# Nanobody design against a Wzt C-terminal domain

Target, a Wzt C-terminal domain-containing protein from a Chloroflexota bacterium: MRTNFAFLCDAAAQGAEGKISALGIGISQLHAQQVPVQRPQMVLVAQIGFDADEAGTKQLSVRLIDADGGNVIQPVDGQIVFNAPDGALSPVAQVMLEFALVTFPQFGVYSVDLSIDEQSIASLPLEVLPLQPSLA

Starting nanobody, numbered sequentially along the chain: EVQLVESGGGLVQAGGSLRLSCAASGFPVERAKTTWYRQAPGKEREWVAAILPGNILFYADSVKGRFTISRDNSKNTVYLQMNSLKPEDTAVYYCNVEFTDEPFDYYEYWGQGTQVTVSS

Predicted complex (target, then binder):
């Protein structure tokens, strides 16, 4: 299996025909006056291409980790079913997972890590930074 | 109009099986998060299993290996197959649907509930 794309966004909705609409793609920095700081919403979106012989139920894991590898949220552990429709030449599985009210205790570097059957699918960096002073 | 119709509850002996159905109309279940909750008398409602778009599945620890959630998109229905039932599974089971439509309107729907009673 291979990652076709993965990103964090402000909002996402599952559309018709397997399409995902996403708003505010490209979350990589959060600027805050102080910590701890709470983010109201983030959505993890990914599309995984796979071969038909990789169809079946797989273990899904999502972690939000700090620079020391500590968990920032309760680890997400679930399952994902890869379906290969008959005659599909390039089947895909899609992830759309919402994270609400995430609290970042410190300024610094974080990562949203998505794994399927212990294979790393995405590792999405996120920095929490102090507000920059005015340059006036 | 959106409707959720739960069915499949009943009385069953311990060790038996039931299949709950949540039949939806007015929106496509394949685009929604469907969660089964249960509430026993005198207890708080607890989540049991969920199926999300993209066939992502979650189970509570108390039901892993015994319950299976699934979706039939052609019937617009979500199922909860309950095997190896125990008296502590006795509860009213509720289907909950969360649906975000374009351009990002959020909707939540609840079924009326179906009683499951497991006798020892």
């Amino acid at each position: 299996m291979r990652t076709n794309f993965a990103f964090l966004c402000d909002a996402a909705a599952q559309g018709a025909e397997g399409k995902i609409s996403a708003l505010g793609i490209g979350i990589s920095q959060l600027h805050a006056q102080q910590v701890p700081v709470q983010r109201p919403q983030m959505v993890l979106v990914a599309q995984i291409g796979f071969d038909a012989d990789e169809a079946g139920t797989k273990q899904l894991s999502v972690r939000l980790i700090d620079a020391d590898g500590g968990n920032v949220i309760q680890p997400v552990d679930g399952q994902i079913v890869f379906n290969a429709p008959d005659g599909a030449l390039s089947p895909v599985a899609q992830v759309m997972l919402e994270f609400a009210l995430v609290t970042f205790p410190q300024f610094g570097v974080y990562s949203v890590d998505l794994s399927i059957d212990e294979q790393s699918i995405a590792s999405l960096p996120l920095e929490v930074l102090p507000l920059q002073p005015s340059l006036a | 109009e959106v409707q959720l119709v739960e069915s499949g509850g009943g009385l069953v002996q311990a060790g038996g099986s039931l299949r709950l159905s949540c039949a939806a109309s007015g929106f496509p279940v394949e685009r929604a998060k469907t969660t089964w909750y249960r509430q026993a008398p005198g207890k708080e409602r607890e989540w049991v299993a969920a199926i999300l778009p993209g066939n992502i599945l979650f189970y509570a620890d108390s039901v892993k290996g015994r319950f299976t959630i699934s979706r039939d998109n052609s019937k617009n229905t979500v199922y909860l197959q309950m095997n190896s039932l125990k008296p502590e599974d006795t509860a009213v089971y509720y289907c909950n649907v969360e649906f975000t439509d374009e351009p990002f309107d959020y909707y939540e729907y609840w079924g009326q509930g179906t009683q499951v009673t497991v006798s020892s």

All structures here, and all verdicts on whether a change strengthens, weakens or preserves binding, are computed rather than measured.

## The CDR loops and the target's strands

Step 1. Does R31N/E102T help or hurt?

Prediction: Neither, so the parent sequence stays. In the binder's CDR1, R31 hydrogen-bonds to the backbone of target Q14, while N31 bonds to Q14 and the G15 backbone. In CDR3, the shorter T102 gives up glutamate's hydrogen bond to target S21. Binder P103 moves against target A11, A12 and S21, as F104 leaves A11 and A12 and T100 leaves A13. The gains and losses may cancel.

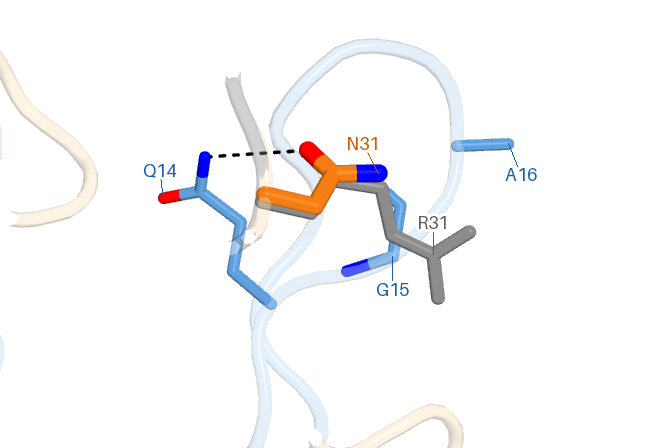
R31N beside target Q14, G15 and A16, with the old side chain gray, the new one orange and the target's residues blue. Only one of the repeated predictions is pictured each time, with dashes for its possible hydrogen bonds; the discussion ignores those that don't recur across predictions.

Step 2. If N55S/L57R were made, would binding to the target suffer?

Prediction: Yes, it would, and the pair is dropped. Binder positions 55 and 57, in CDR2, form backbone-to-backbone hydrogen bonds with target V81 and Q79, as paired strands do. These survive, but the small serine and the charged arginine no longer rest against those residues as N55 and L57 do. The lost packing is a plausible cause.

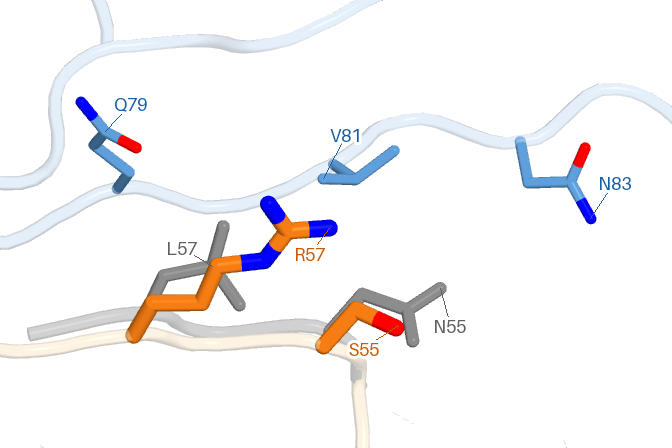
N55S/L57R with target Q79, V81 and N83.

## CDR2 position 54

Step 3. Any binding benefit from G54F?

Prediction: Yes, a benefit, and F54 enters the parent sequence. Glycine has no side chain and only grazes target I80, V81 and Q94. The phenyl ring settles among target Q14, G18, I20, Q94 and M96, while binder P53 shifts from Q14 to M96. Covering the nonpolar I20 and M96 probably accounts for the gain.

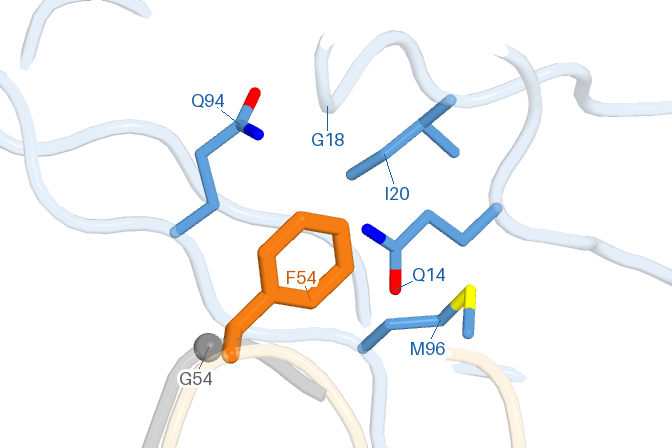
G54F among target Q14, G18, I20, Q94 and M96.

Step 4. Does F54W help or hurt?

Prediction: Hurts, so F54 stays. Tryptophan gains a hydrogen bond to target Q14 and reaches V92 and A93, but loses I20 and M96. Binder P53 also swings from M96 back to Q14. The larger ring seems to fit less well, and the new bond does not appear to compensate.

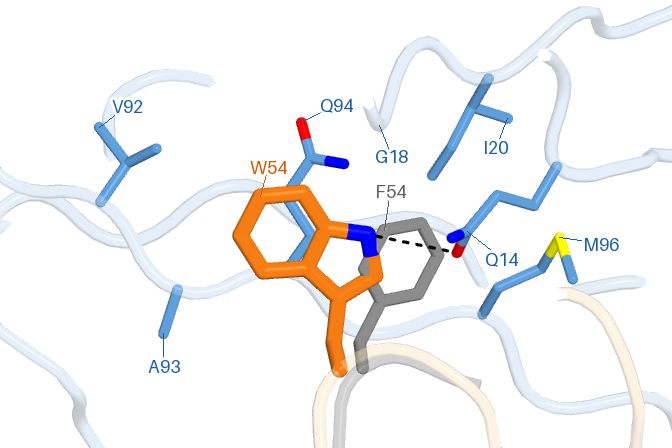
F54W with target Q14, G18, I20, V92, A93, Q94 and M96.

## The CDR2 strand and its neighbors

Step 5. If I56S/F104Y were made, would binding suffer?

Prediction: Yes, severely, and the pair is set aside. In the parent sequence, I56 nestles against target L60, I80, V95 and L97, and F104 of CDR3 covers target A11, A12, A13, S21 and L23. The variant cannot be placed reliably on the target, so its contacts are unknown. Both changes bring a hydroxyl to a largely nonpolar surface, and either could be responsible.

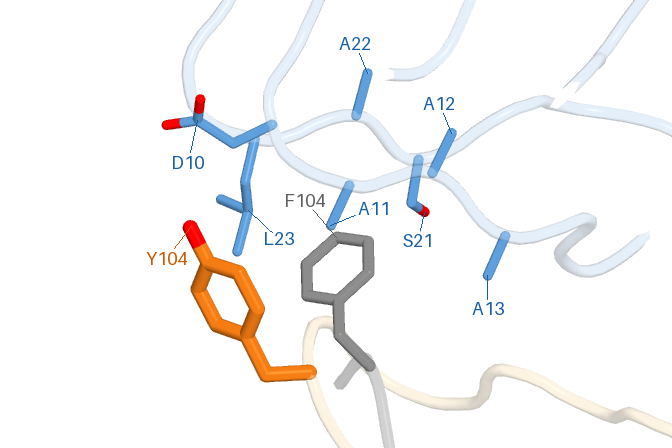
F104Y near target A11, A12, A13, S21, A22 and L23.

Step 6. Any binding benefit from N55D/I56V?

Prediction: None. The pair is a liability and is not kept. D55 preserves the backbone bond and packing with target V81 and adds a hydrogen bond to N83. Valine, one carbon short of isoleucine, still meets target L60 and I80 but misses V95 and L97. An underfilled hydrophobic site is a likely explanation, though the new charge at 55 could also matter.

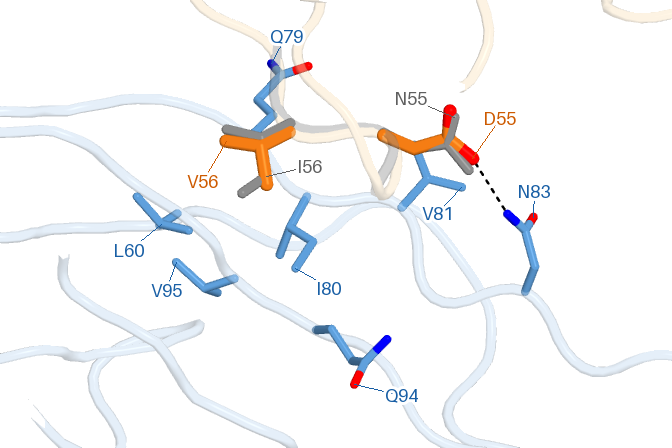
N55D/I56V with target L60, I80, V81, N83 and V95.

Step 7. Does R31W/F54I help or hurt?

Prediction: Hurts badly, and the parent sequence stands. No dependable bound arrangement emerges. The pair removes both the arginine bonded to the backbone of target Q14 and the ring lying against I20 and M96. Tryptophan may be too bulky at 31, or branched isoleucine a poor substitute for a flat ring, but the two effects cannot be separated.

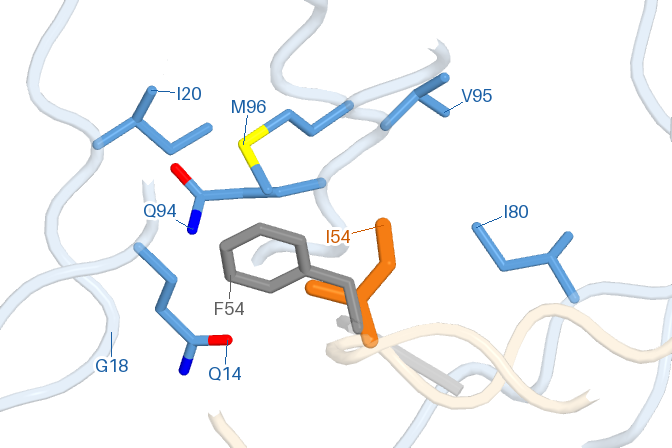
F54I laid onto the earlier design's pose, near target Q14, G18, I20, Q94 and M96.

Step 8. If P53S were made, would binding suffer?

Prediction: No, it would hold steady, and P53 is retained. Serine trades proline's contact with target M96 for a hydrogen bond to Q14. This CDR2 position lies within reach of both a nonpolar and a polar partner, and the exchange appears about even.

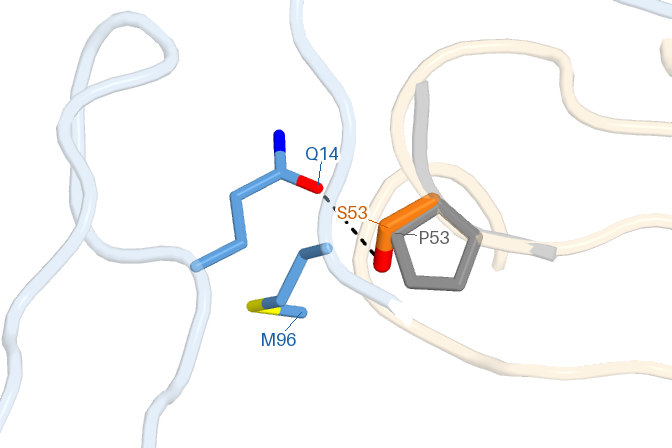
P53S beside target Q14 and M96.

Step 9. Any binding benefit from L57P/Y59M?

Prediction: None. It is a serious liability and is discarded. Binder L57 shares a backbone hydrogen bond with target Q79, which Y59 only brushes. The variant's placement is too uncertain to read contacts from. Proline lacks a backbone NH and distorts strands, so disrupted pairing is a reasonable guess, although Y59M may contribute.

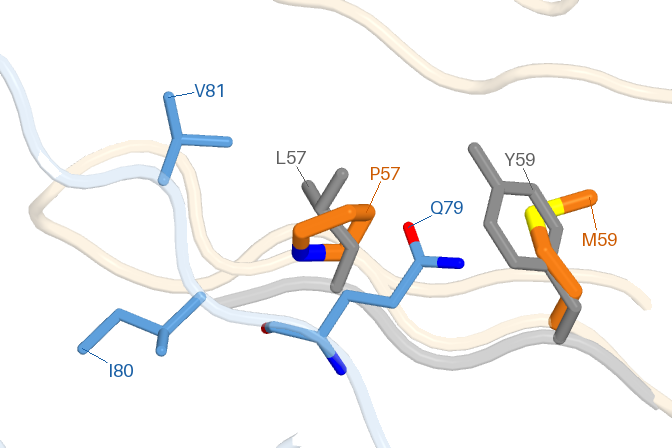
L57P/Y59M laid onto the earlier design's pose, next to target Q79, I80 and V81.

Step 10. Does F58R help or hurt?

Prediction: Hurts greatly, so F58 stays. The binder's ring spreads across target V76, D77, G78 and L97, whereas arginine holds only V76. It forms no salt bridge with D77 despite the opposite charge. This patch apparently favors a broad nonpolar face over a flexible, charged chain.

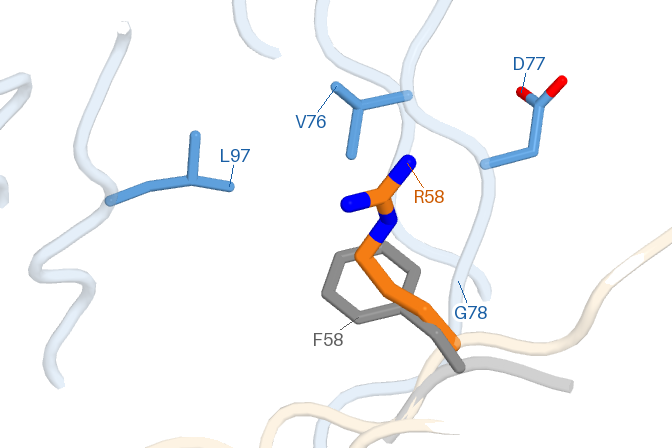
F58R with target V76, D77, G78 and L97.

Step 11. If P53V/F54W were made, would binding suffer?

Prediction: Yes, by a wide margin, and neither change is kept. V53 only skims target Q14 and M96, and binder R31 stops resting against Q14. This time W54 retains target I20 and M96, losing G18 and adding V95, so the contacts hardly explain a drop this large. F54W alone costs less, which suggests that valine makes the loop's fit poorer still.

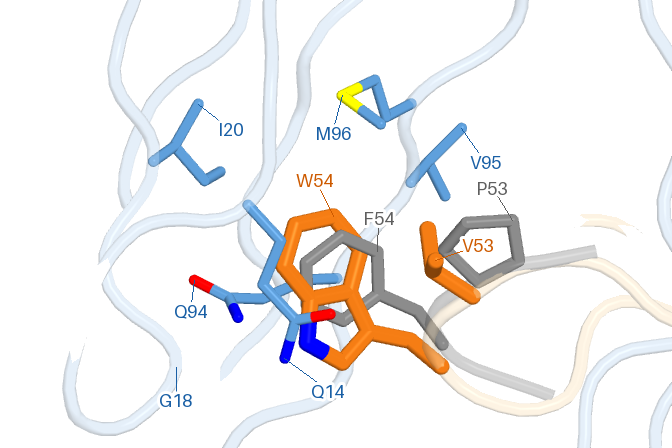
P53V/F54W with target Q14, G18, I20, Q94, V95 and M96.

Step 12. Any binding benefit from I56Y?

Prediction: None. It is a major liability, and I56 stays. With this change alone, the binder has no trustworthy modelled position on the target. The site formed by target L60, I80, V95 and L97 accommodates isoleucine, and a long, rigid ring tipped with a hydroxyl is probably too large or too polar for it.

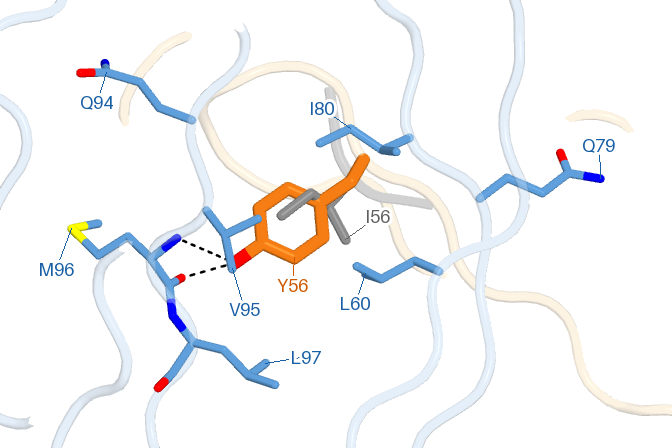
I56Y near target L60, I80, V95 and L97.

## CDR1 and target Q14 and G15

Step 13. Does E30G/R31Y help or hurt?

Prediction: Helps greatly, and both changes join the parent sequence. Binder position 30 is only marginally in contact with target Q14, before and after. Y31 lies against Q14 and hydrogen-bonds to the G15 backbone, where arginine bonds to that of Q14. Binder T100 loses target A13. A ring may cover this small-residue stretch well, and glycine may let the loop relax, but the contacts change little for so large a gain and neither change can be credited alone.

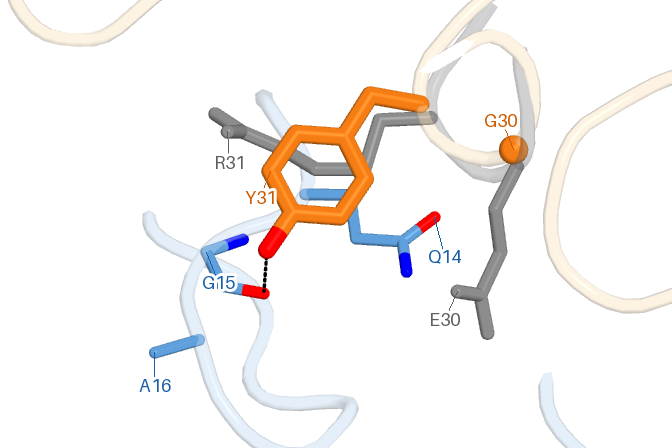
E30G/R31Y beside target Q14, G15 and A16.

## CDR2 side chains and CDR3

Step 14. If N55V/I56L were made, would binding suffer?

Prediction: Yes, sharply, and the pair is rejected. V55 keeps the backbone bond and packing with target V81. Leucine, the same size as isoleucine but branched differently, holds target L60, I80 and V95 and loses L97. That contact also disappears with I56V, hinting that shape matters at 56, though both variants change position 55 as well.

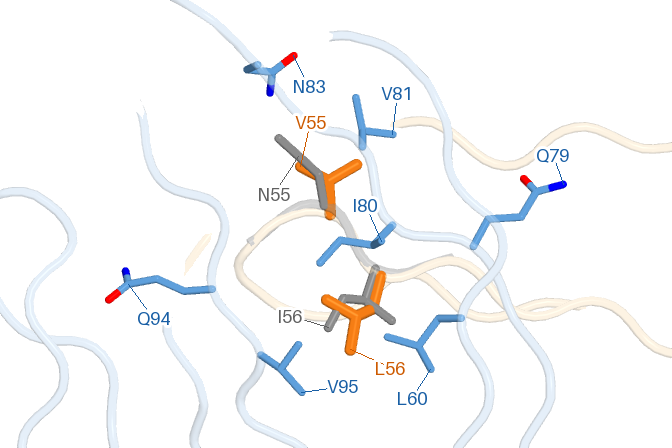
N55V/I56L with target L60, I80, V81, N83 and V95.

Step 15. Any binding benefit from F54L?

Prediction: None. It carries a heavy cost, so F54 remains. Leucine keeps target I20 and Q94 but gives up Q14, G18 and M96, and binder F104 loses target A22. Being hydrophobic is apparently not enough here, and the phenyl ring's breadth seems to matter.

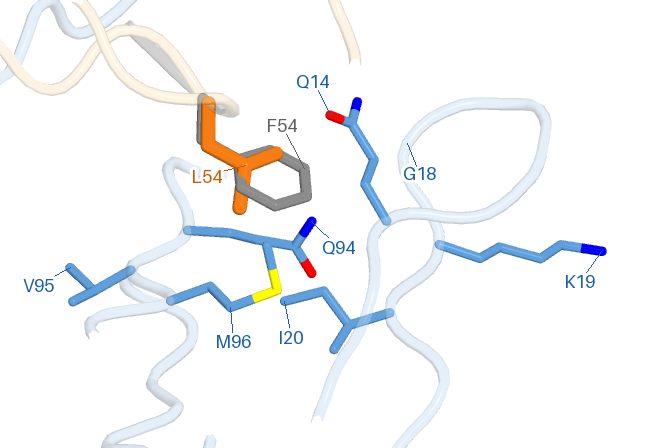
F54L among target Q14, G18, I20, Q94 and M96.

Step 16. Does N55Y/P103D help or hurt?

Prediction: Helps, and both changes are carried forward. Like asparagine, Y55 forms the backbone bond with target V81 and leans on it. Position 103 in CDR3 has no persistent target contact as either proline or aspartate. Tyrosine might cover V81 more fully, or aspartate might alter the loop, but the unchanged contacts leave the gain unexplained.

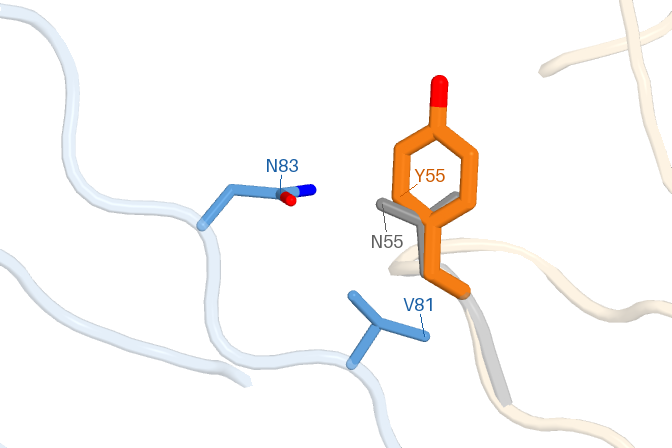
N55Y beside target V81 and N83.

## The whole interface

The best design carries E30G/R31Y/G54F/N55Y/P103D. It is predicted to bind far better than the starting nanobody, with a confidently modelled interface.

Its sequence: EVQLVESGGGLVQAGGSLRLSCAASGFPVGYAKTTWYRQAPGKEREWVAAILPFYILFYADSVKGRFTISRDNSKNTVYLQMNSLKPEDTAVYYCNVEFTDEDFDYYEYWGQGTQVTVSS

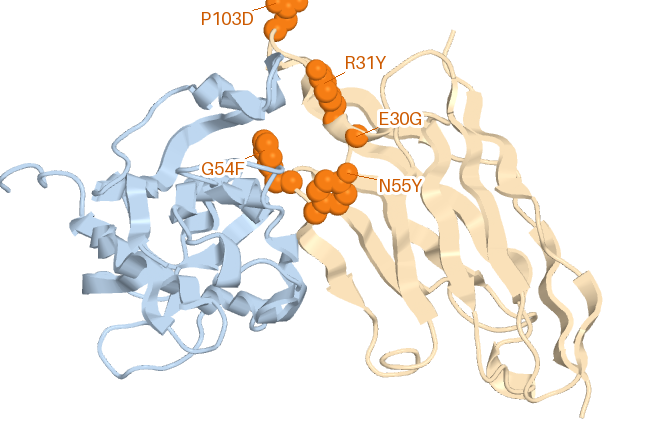
The whole final complex, with the target pale blue, the binder pale orange and the side chains that differ from the start as orange spheres.

What does this target want from a binder?

The predictions favor a CDR2 strand whose backbone at 55 and 57 pairs with target V81 and Q79, supported by closely fitted hydrophobic side chains. Position 54 does best with phenylalanine against target I20 and M96, ahead of glycine, leucine and tryptophan. Position 56 favors isoleucine against L60, I80, V95 and L97, as every variant replacing it is predicted to bind less well. Position 58 favors phenylalanine over V76 to G78 and L97.

Around that core, the predictions favor Y31 against target Q14 and G15, together with G30, and Y55 against V81, together with D103. Each is supported only as a pair. In CDR3, the best model keeps F104 across target A11 to A13 and S21 to L23, and E102 bonded to S21, though neither is tested alone. Position 53 tolerates serine as well as proline.

The predictions argue against tyrosine at 56, arginine at 58, a larger ring or an aliphatic chain at 54 and, less certainly, proline at 57. In the variants with F54W alone and with N55D/I56V, a new hydrogen bond does not rescue predicted binding when nonpolar contacts are lost.